An arginine near the end of the last helix was the most distinctive residue of this site on the UPF0235 protein PHYC_00825 from Phycisphaerae. On one side lay a hydrophobic strand, and on the other a helix ending in a glycine turn. The binder was an antibody Fv.

Target sequence: MRVKIEEEAKSRGSPPACRLSVKVVPGSRKSQIVGVLGDRLKIKVAAPPEDGRANRAMCELLAGALGISSRGVSVIAGLTHPEKTVRVEGLTGPQVRTRLGV

Starting binder: VH: QVQLLQGGAGLLKPSETLSLTCAVYGGSFSGYAWSWIRQPPGKGLEWIGEIFSNGYTNYNPSLESRISISVDTSKNQVFLRVRFVTAADTAVYFCSGSDISGDDPRSFGIWGQGTMVTVSS VL: DIVMTQSPLSLPVTPGEPASISCRSSQSFLLGVPSNNLVWYLQKPGQAPHLLIYLASTRASGVPGRFSGSGSGTDFTLKISRVEVEDVGVYYCMQHFLGLFTFGQGTKLEIK

Computed backbone of the complex, before any changes:
């Protein structure tokens, strides 16, 4: 099963964007991308869940792994759930896949 | 065409810090992720780590505690530091680039000439 | 963590004969299928490695047609249809997964 990455419909002149399916798992001392679970990228997040901190830490981790600005990475579904949809701006679906090796 | 030129010292004593430089010429620095790869004499290749132009790194977990990779984007240079070296760190060290500007699969298409590093026993 | 296992580790051949090198990835099928981005390199004596094949079967620019790659999932093969003397060196497979690059042990191809 491949990690689910869905491209958004393009507007002329806008940068590409896609949506990445993730699963957040609890608690190590270090945030890291740790594997694949079904069609979801499995991510450990060290930050506490309060005030959206876990979501921001996850987005910063993904932006770093993808080599892009964290401004281009945001949670768009599952804000309070471990299964989330993350929007990635500035990369195509194939680019996200190749940069993560998935 | 992109070319990589390596520099840095080749002979170290145990516990010293290895410092190597890779200068990038003739291409887009931010279009690549830059890696260090080493090869002990007579042995296979070992990936050490990579760095993107935004400073994010991925390290081989076996070396992570001793490794630092950094960039100077104003000079198109990539650096490797390995702390507390031992004889086991004796190897040829290569820098290498993986094109990330498109959607091509990750591979190392550009290699430096290699720098032999010897750590005395 | 991925382990890449090559076979054989030493491959003596006669020029003009075929050669075949296997590479197996330890990556679990149950956690998702990795991309077929299995990469092959040749390191000729005294040189840095150079890219031969990516995506398991796509030859890099300038690589002779006698080199071919195949396979998917965890099992991959590099073939040389007719070995030339210039093909001597060590062949490495490699895979990228979740930001980590893992090389096989290498296969030394030598002329008998």
């Amino acid at each position: 099963m491949r990690v689910k990455i869905e491209e958004e419909a393009k507007s002329r002149g806008s940068p590409p964007a896609c949506r990445l399916s993730v699963k957040v798992v609890p608690g190590s001392r270090k945030s890291q991308i740790v594997g694949v679970l079904g069609d979801r990228l499995k991510i450990k997040v060290a930050a506490p869940p309060e005030d959206g901190r876990a979501n921001r830490a996850m987005c910063e981790l993904l932006a770093g792994a993808l080599g892009i600005s964290s401004r281009g990475v945001s949670v768009i579904a599952g804000l309070t759930h471990p299964e989330k949809t993350v929007r990635v701006e500035g990369l195509t679906g194939p680019q996200v896949r190749t940069r993560l090796g998935v | 065409q992109v070319q990589l030129l390596q520099g840095g010292a080749g002979l170290l004593k145990p516990s010293e810090t290895l410092s190597l430089t890779c200068a990038v010429y003739g291409g887009s620095f931010s279009g690549y992720a830059w890696s260090w790869i080493r090869q002990p004499p007579g042995k296979g290749l070992e990936w050490i780590g990579e760095i993107f132009s935004n400073g994010y790194t991925n390290y081989n977990p076996s070396l992570e505690s001793r490794i630092s990779i950094s960039v100077d984007t104003s000079k198109n240079q990539v650096f490797l530091r390995v702390r507390f070296v031992t004889a086991a760190d004796t190897a040829v060290y290569f820098c290498s680039g993986s094109d990330i500007s498109g959607d091509d699969p990750r591979s190392f298409g550009i290699w430096g000439q290699g720098t032999m590093v010897t750590v005395s026993s | 963590d991925i382990v890449m296992t090559q076979s054989p580790l030493s491959l003596p051949v006669t020029p003009g004969e075929p050669a075949s090198i296997s590479c197996r990835s330890s990556q679990s099928f149950l956690l998702g299928v990795p991309s077929n981005n299995l990469v092959w390199y040749l390191q000729k004596p005294g040189q840095a490695p150079h890219l031969l094949i990516y995506l398991a079967s796509t030859r890099a620019s300038g690589v002779p047609g006698r080199f071919s790659g195949s396979g998917s999932g965890t099992d991959f093969t590099l073939k040389i249809s007719r070995v030339e003397v210039e093909d001597v060196g060590v062949y490495y497979c490699m895979q990228h997964f979740l930001g980590l690059f893992t090389f096989g042990q290498g296969t030394k191809l030598e002329i008998k």

All structures and outcomes here were computed, and none was tested in the laboratory. Binder residues are labelled heavy or light and numbered sequentially along each chain; all others belong to the target. Each mutant was compared with the parent sequence, the best design up to that point, and replaced it only by improving on it.

## Mutant 1: heavy 100 and light 31

Heavy Ile100→Glu in CDR-H3 was paired with light Leu31→Phe in CDR-L1. The isoleucine had packed against Arg99 and hydrogen-bonded to it through the backbone, while the leucine grazed Val36, Leu37 and Gly38. The mutant was predicted to bind far more weakly. Light Phe31 reached Met1. Heavy Glu100 kept the backbone bond but lost the packing without forming a salt bridge, so nonpolar contact may suit this spot better than opposite charge.

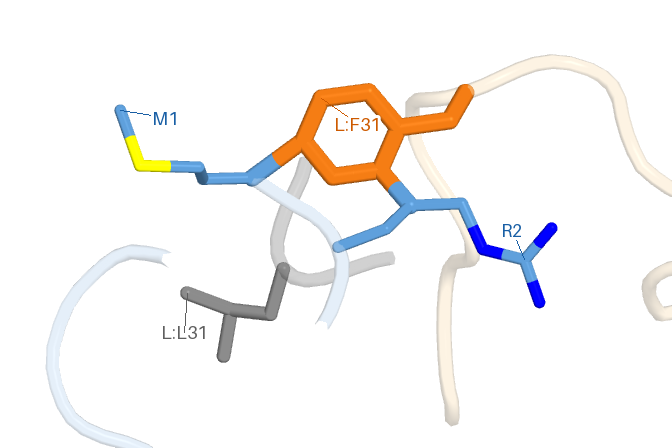
Light Leu31→Phe near target Met1 and Arg2, with the old binder laid onto the new pose, the old side chain gray, the new one orange and the target blue. These views use one predicted model apiece and draw its polar contacts as dashes; the discussion ignores those that don't recur across predictions.

## Mutant 2: light 99

Light Gly99→Val added a side chain in CDR-L3 where glycine had brushed Leu100. Predicted binding weakened. The valine packed against Ile33, but heavy Ile100 lost its packing on Arg99, and heavy Asp103 left Pro94 and Gln95. In this setting, the added bulk apparently unsettled CDR-H3.

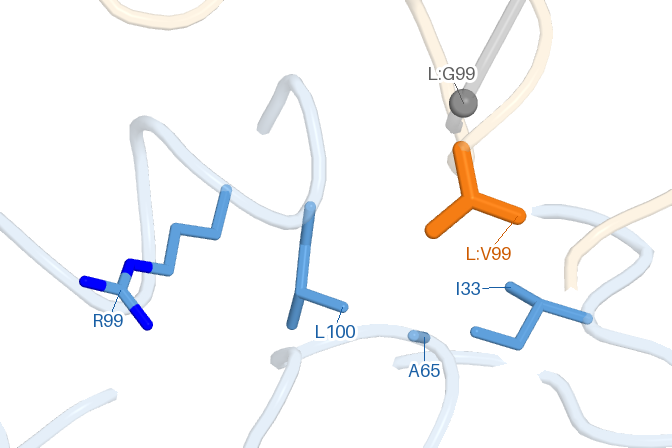
Light Gly99→Val with target Ile33, Ala65, Arg99 and Leu100.

## Mutant 3: heavy 56 and 104

Heavy Tyr56→Asn in CDR-H2 came with heavy Asp104→Ser in CDR-H3. The tyrosine had rested on Gly64, and the aspartate had skimmed Thr98. This mutant was predicted to bind more tightly and became the parent sequence. Heavy Asn56 hydrogen-bonded to the backbone of Ala63 and Ile68 and packed against Gly64 and Gly67, while heavy Ser104 remained peripheral. A small amide suits the exposed backbone at a helix end and probably helped, although neither edit was tried alone.

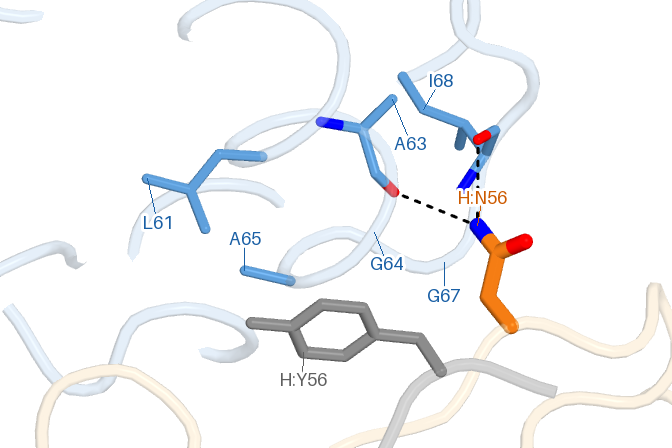
Heavy Tyr56→Asn with target Ala63, Gly64, Gly67 and Ile68.

## Mutant 4: heavy 103 and light 96

Heavy Asp103→Gln altered a contact with Pro94 and Gln95, and light His96→Thr in CDR-L3 removed a ring lying against Arg99 and Leu100. The pair was predicted to bind far more weakly. No reliable pose emerged. Both edits faced the last helix, but their effects could not be separated.

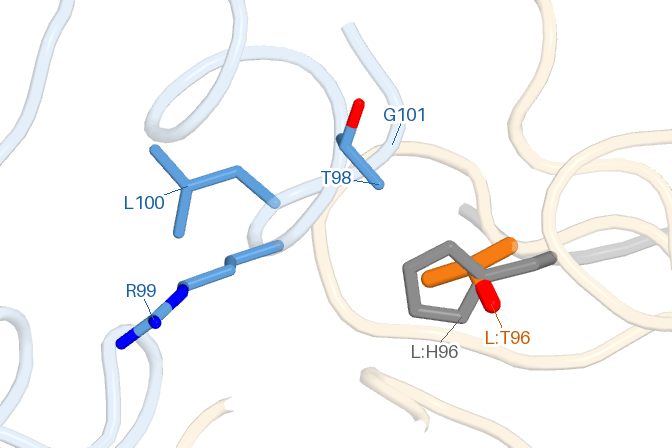
Light His96→Thr with target Thr98, Arg99, Leu100 and Gly101.

## Mutant 5: light 33 and 37

Light Val33→Asp and light Asn37→Pro changed CDR-L1 residues with no lasting target contact. Weaker binding was predicted. The aspartate formed a salt bridge with Arg2 and the proline met Gly101, but light His96 lost its packing on Arg99 and Leu100. Gains at the rim seemingly failed to repay a loss at the centre.

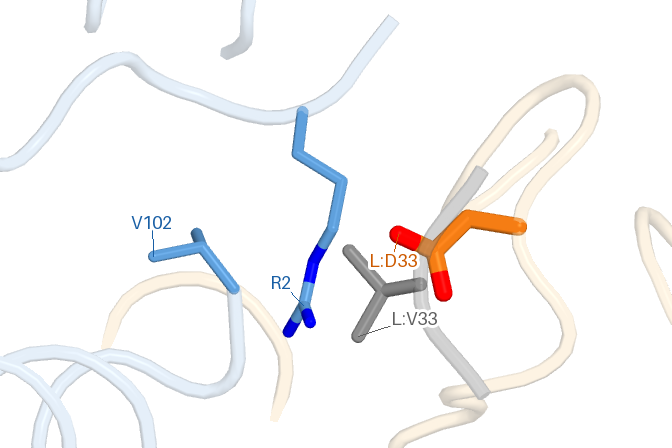
Light Val33→Asp with target Arg2 and Val102.

## Mutant 6: light 98

Light Leu98→Lys replaced a CDR-L3 residue that packed along Ile33, Val34 and Gly35 and shared a backbone hydrogen bond with Leu100. The mutant was predicted to bind much more weakly. Its placement was uncertain, but burying a charge against this nonpolar strand would plausibly be costly.

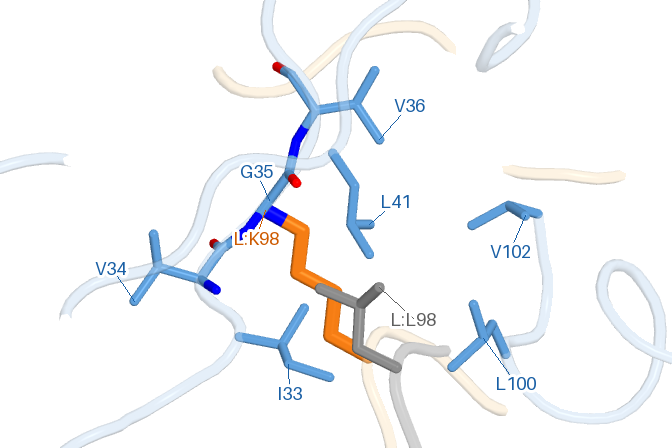
Light Leu98→Lys laid onto the earlier pose, with target Ile33, Val34, Gly35 and Leu100.

## Mutant 7: heavy 52 and light 98

Heavy Phe52→Tyr modified a CDR-H2 ring lying on Leu66 and Gly67, while light Leu98→Pro replaced the leucine on the strand. Together they were predicted to bind more weakly. The tyrosine added a hydrogen bond to the Ala65 backbone. The proline touched Ile33 and Leu100 but lost the backbone bond to Leu100, a likely cost since proline has no amide hydrogen to donate.

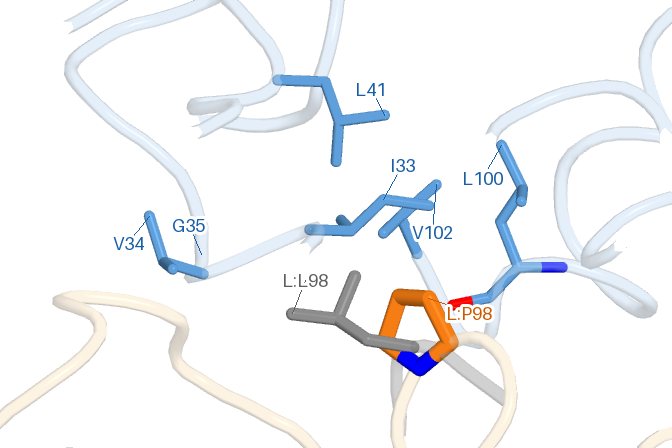
Light Leu98→Pro with target Ile33, Val34, Gly35 and Leu100.

## Mutant 8: heavy 52

Heavy Phe52→Pro removed the aromatic ring from Leu66 and Gly67. Predicted to bind more tightly, this mutant became the parent sequence. The proline made no persistent contact, and the pose shifted. Heavy Thr57 now hydrogen-bonded to Lys30 and heavy Ile100 packed against Gly67, while heavy Asn56 let go of Ala63 and Gly64. The gain presumably came from the new arrangement as a whole.

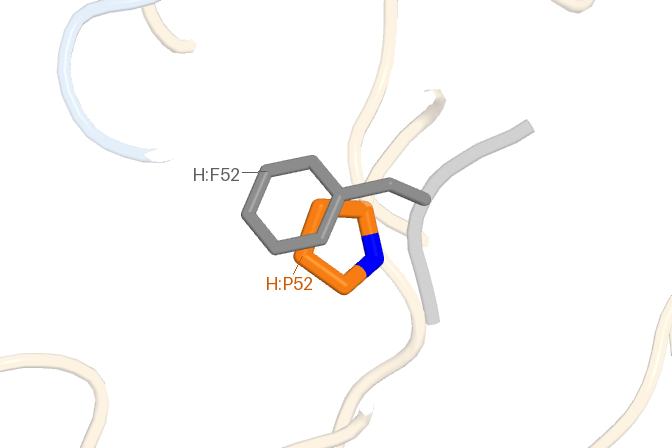
Heavy Phe52→Pro, with the old binder laid onto the new pose and no target residue near enough to draw.

## Mutant 9: heavy 103 and light 99

Heavy Asp103→Gln was combined with light Gly99→Val, at positions now lacking steady contacts. Predicted binding became far weaker. The glutamine met Gln95, and the valine packed against Ala65 and Leu100, pairing with the latter's backbone. However, the pose moved and heavy Thr57 lost Lys30, perhaps undoing the advantage of the proline arrangement.

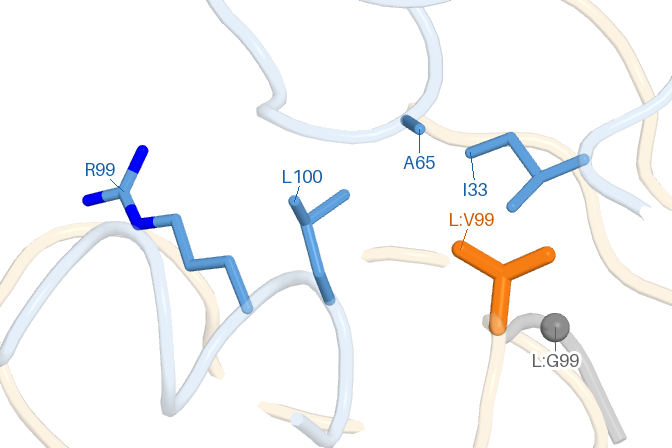
Light Gly99→Val with target Ile33, Ala65, Arg99 and Leu100.

## Mutant 10: heavy 52 and 103

Heavy Pro52→Tyr and heavy Asp103→Gln replaced residues that both stood clear of the target. The mutant was predicted to bind more weakly. The glutamine found no partner, and the tyrosine settled on Gly64 and Ala65. Hydrogen bonds from heavy Ser101 to Arg99 and heavy Arg106 to Ala65 disappeared, suggesting that the ring fitted this pose poorly.

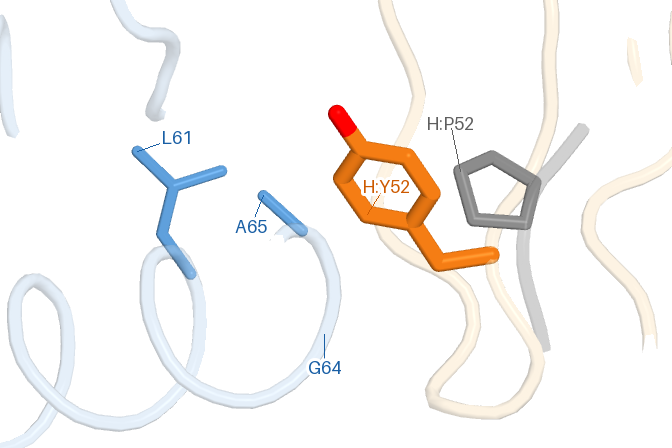
Heavy Pro52→Tyr with target Leu61, Gly64 and Ala65.

## Mutant 11: heavy 52 and light 31

Heavy Pro52→Tyr, at a position out of contact, accompanied light Leu31→Asp, where leucine grazed Val36. Binding was predicted to weaken. The aspartate still only grazed Val36, while the tyrosine lay on Gly64 and Ala65. Heavy Arg106 lost its bond to Ala65 and light Ser35 left Gly101 and Val102, again casting suspicion on the ring.

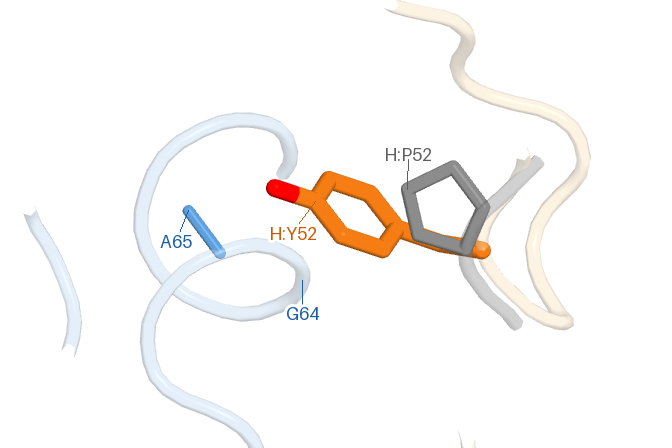
Heavy Pro52→Tyr with target Gly64 and Ala65.

## Mutant 12: heavy 57 and light 34

Heavy Thr57→Glu replaced the CDR-H2 residue hydrogen-bonded to Lys30, and light Pro34→Phe replaced a CDR-L1 residue skimming Gly101 and Val102. The prediction was for far weaker binding. The pose shifted, leaving the glutamate brushing Gly64 and the phenylalanine without a stable partner. Losing the threonine's bonds may have mattered, and no salt bridge to Lys30 took their place.

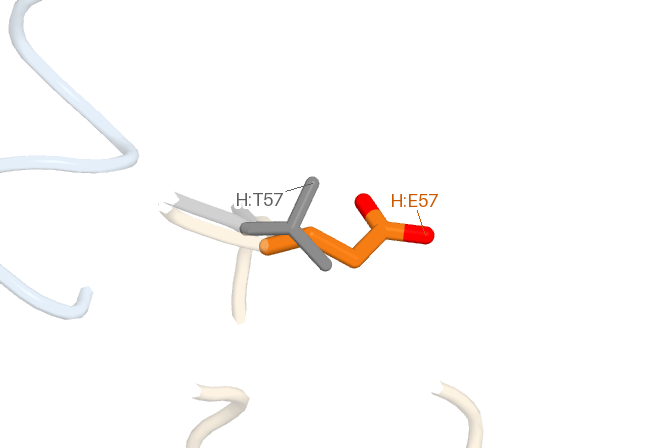
Heavy Thr57→Glu, with the old binder laid onto the new pose and no target residue within drawing range.

## Mutant 13: heavy 52

Heavy Pro52→Tyr was made alone, at a position with no steady contact. This mutant was predicted to bind far more weakly. The ring again covered Gly64 and Ala65, and heavy Ser101 and heavy Arg106 lost hydrogen bonds to the target. The tyrosine therefore sufficed to explain the setbacks of mutants 10 and 11, probably by disturbing CDR-H3.

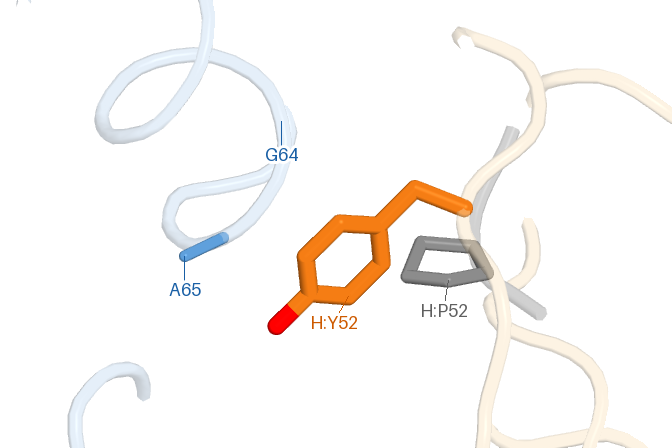
Heavy Pro52→Tyr beside target Gly64 and Ala65.

## Mutant 14: heavy 52 and light 99

Heavy Pro52→Tyr was joined by light Gly99→Val; neither old residue held a steady contact. The combination was predicted to bind more tightly and became the parent sequence. The pose shifted, giving up the heavy Thr57 bonds to Lys30. The tyrosine now packed along Ala65, Leu66 and Gly67 and bonded to the Ala65 backbone, while heavy Asn54 and heavy Asn56 regained bonds to the turn. The valine packed against Leu100 and paired with its backbone.

Only the valine distinguished this mutant from mutant 13, yet it had hurt in mutant 2. The edits appeared to depend on their setting, together supporting a pose that accommodated both.

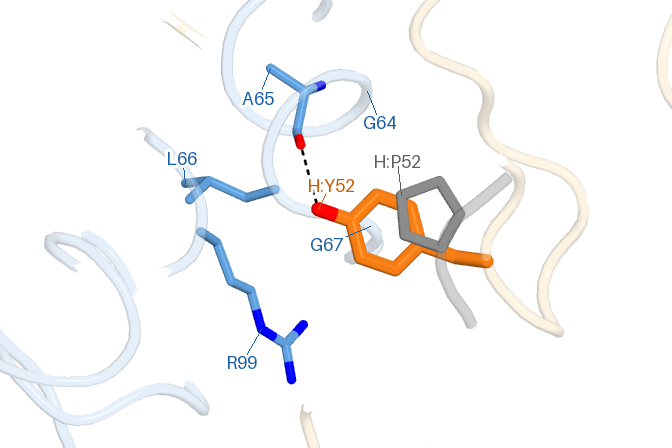
Heavy Pro52→Tyr, with the old binder laid onto the new pose, near target Ala65, Leu66, Gly67 and Arg99.

## Mutant 15: heavy 106

Heavy Arg106→Trp replaced a CDR-H3 side chain resting on Thr98. Predicted binding weakened greatly, and the complex could not be modelled with confidence. A broad, rigid ring may not have fitted where the flexible arginine did.

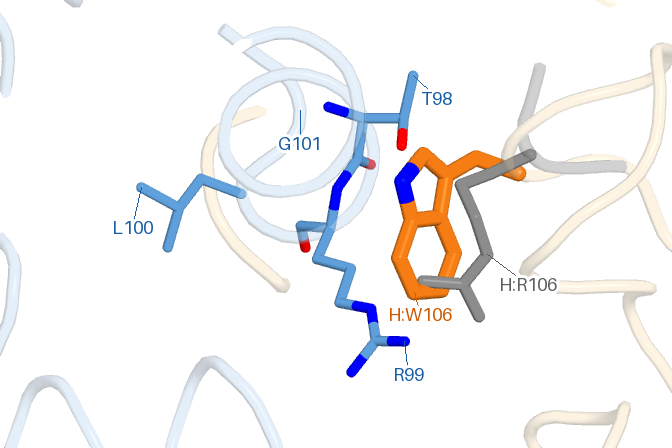
Heavy Arg106→Trp laid onto the earlier pose, with target Thr98, Arg99, Leu100 and Gly101.

## Mutant 16: heavy 52 and 104

Heavy Tyr52→Phe removed the hydroxyl from the ring contacting Ala65, Leu66 and Gly67, and heavy Ser104→Gly trimmed a residue grazing Thr98. The mutant was predicted to bind about as tightly, so the parent sequence stayed. The phenylalanine still covered Leu66 and Gly67 and the glycine still grazed Thr98, suggesting that the bond to Ala65 was dispensable.

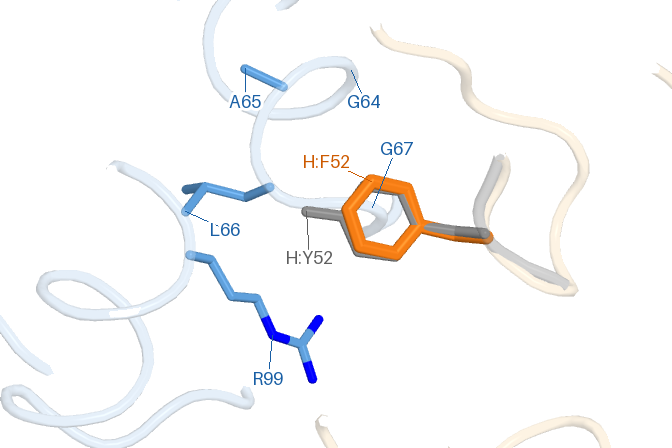
Heavy Tyr52→Phe with target Ala65, Leu66 and Gly67.

## Mutant 17: heavy 52

Heavy Tyr52→Ile exchanged the ring on Ala65, Leu66 and Gly67 for a branched side chain. Much weaker binding was predicted. The isoleucine reached only Gly67, heavy Asn56 lost its bonds to Ala63 and Ile68, and heavy Ile100 lost its packing on Arg99. In this pose, a flat ring seemed to brace the neighbouring contacts.

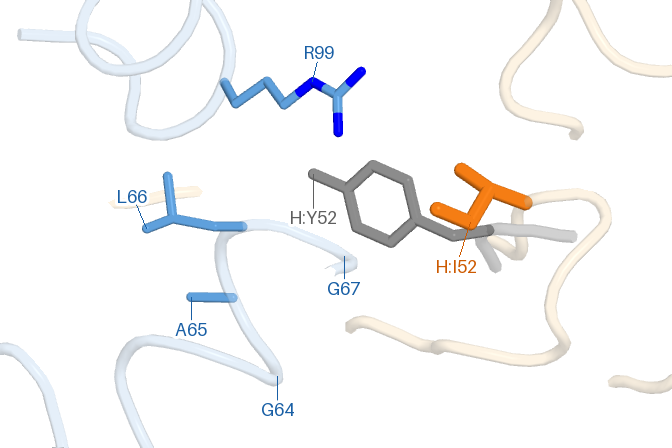
Heavy Tyr52→Ile with target Ala65, Leu66, Gly67 and Arg99.

## Mutant 18: light 35

Light Ser35→Asp placed a charge in CDR-L1 where serine had skimmed Gly101 and Val102. Predicted binding was essentially unchanged, and the parent sequence was retained. The aspartate made no lasting contact and light Pro34 picked up Val102, consistent with a tolerant edge.

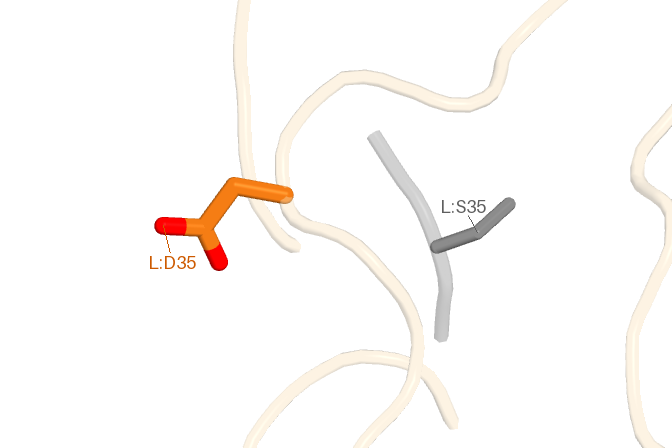
Light Ser35→Asp, with the old binder laid onto the new pose and no target residue close enough to show.

## What the target asks of a binder

Mutant 14 was the best design, carrying heavy Phe52→Tyr, heavy Tyr56→Asn, heavy Asp104→Ser and light Gly99→Val relative to the start. It was predicted to bind far more tightly than the starting binder, with a confidently modelled interface.

Final binder: VH: QVQLLQGGAGLLKPSETLSLTCAVYGGSFSGYAWSWIRQPPGKGLEWIGEIYSNGNTNYNPSLESRISISVDTSKNQVFLRVRFVTAADTAVYFCSGSDISGDSPRSFGIWGQGTMVTVSS VL: DIVMTQSPLSLPVTPGEPASISCRSSQSFLLGVPSNNLVWYLQKPGQAPHLLIYLASTRASGVPGRFSGSGSGTDFTLKISRVEVEDVGVYYCMQHFLVLFTFGQGTKLEIK

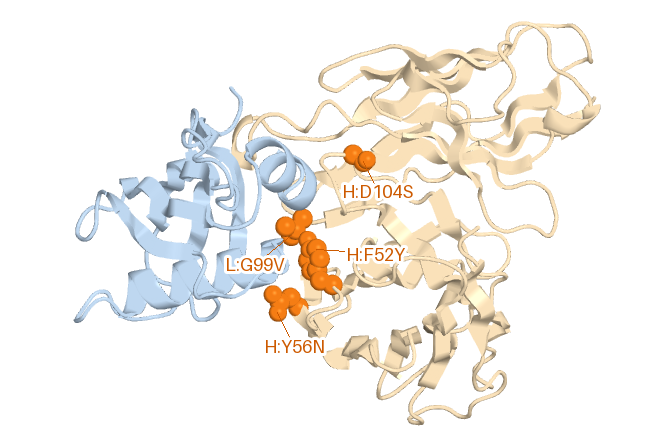
The final complex, with the target pale blue, the binder pale orange and side chains that differ from the start as orange spheres.

At the turn from Ala63 to Ile68, the predictions favored small hydrogen-bonding side chains, the asparagines at heavy 54, 56 and 58, beside an aromatic ring at heavy 52. Proline served there in a different pose, and tyrosine displaced it successfully only alongside light Val99. Along the strand from Ile33 to Val36, they favored nonpolar light Phe97 and light Leu98, with the backbones of light Leu98 and light Val99 free to bond to Leu100. Around Thr98 and Arg99, they favored keeping heavy Ile100, heavy Arg106 and light His96, although only the arginine was changed alone.

The predictions argued against lysine or proline at light 98, tryptophan at heavy 106 and isoleucine at heavy 52. Charges added at the rim brought no predicted gain, and a new contact was seldom worth having if it loosened the hold on the turn or the last helix.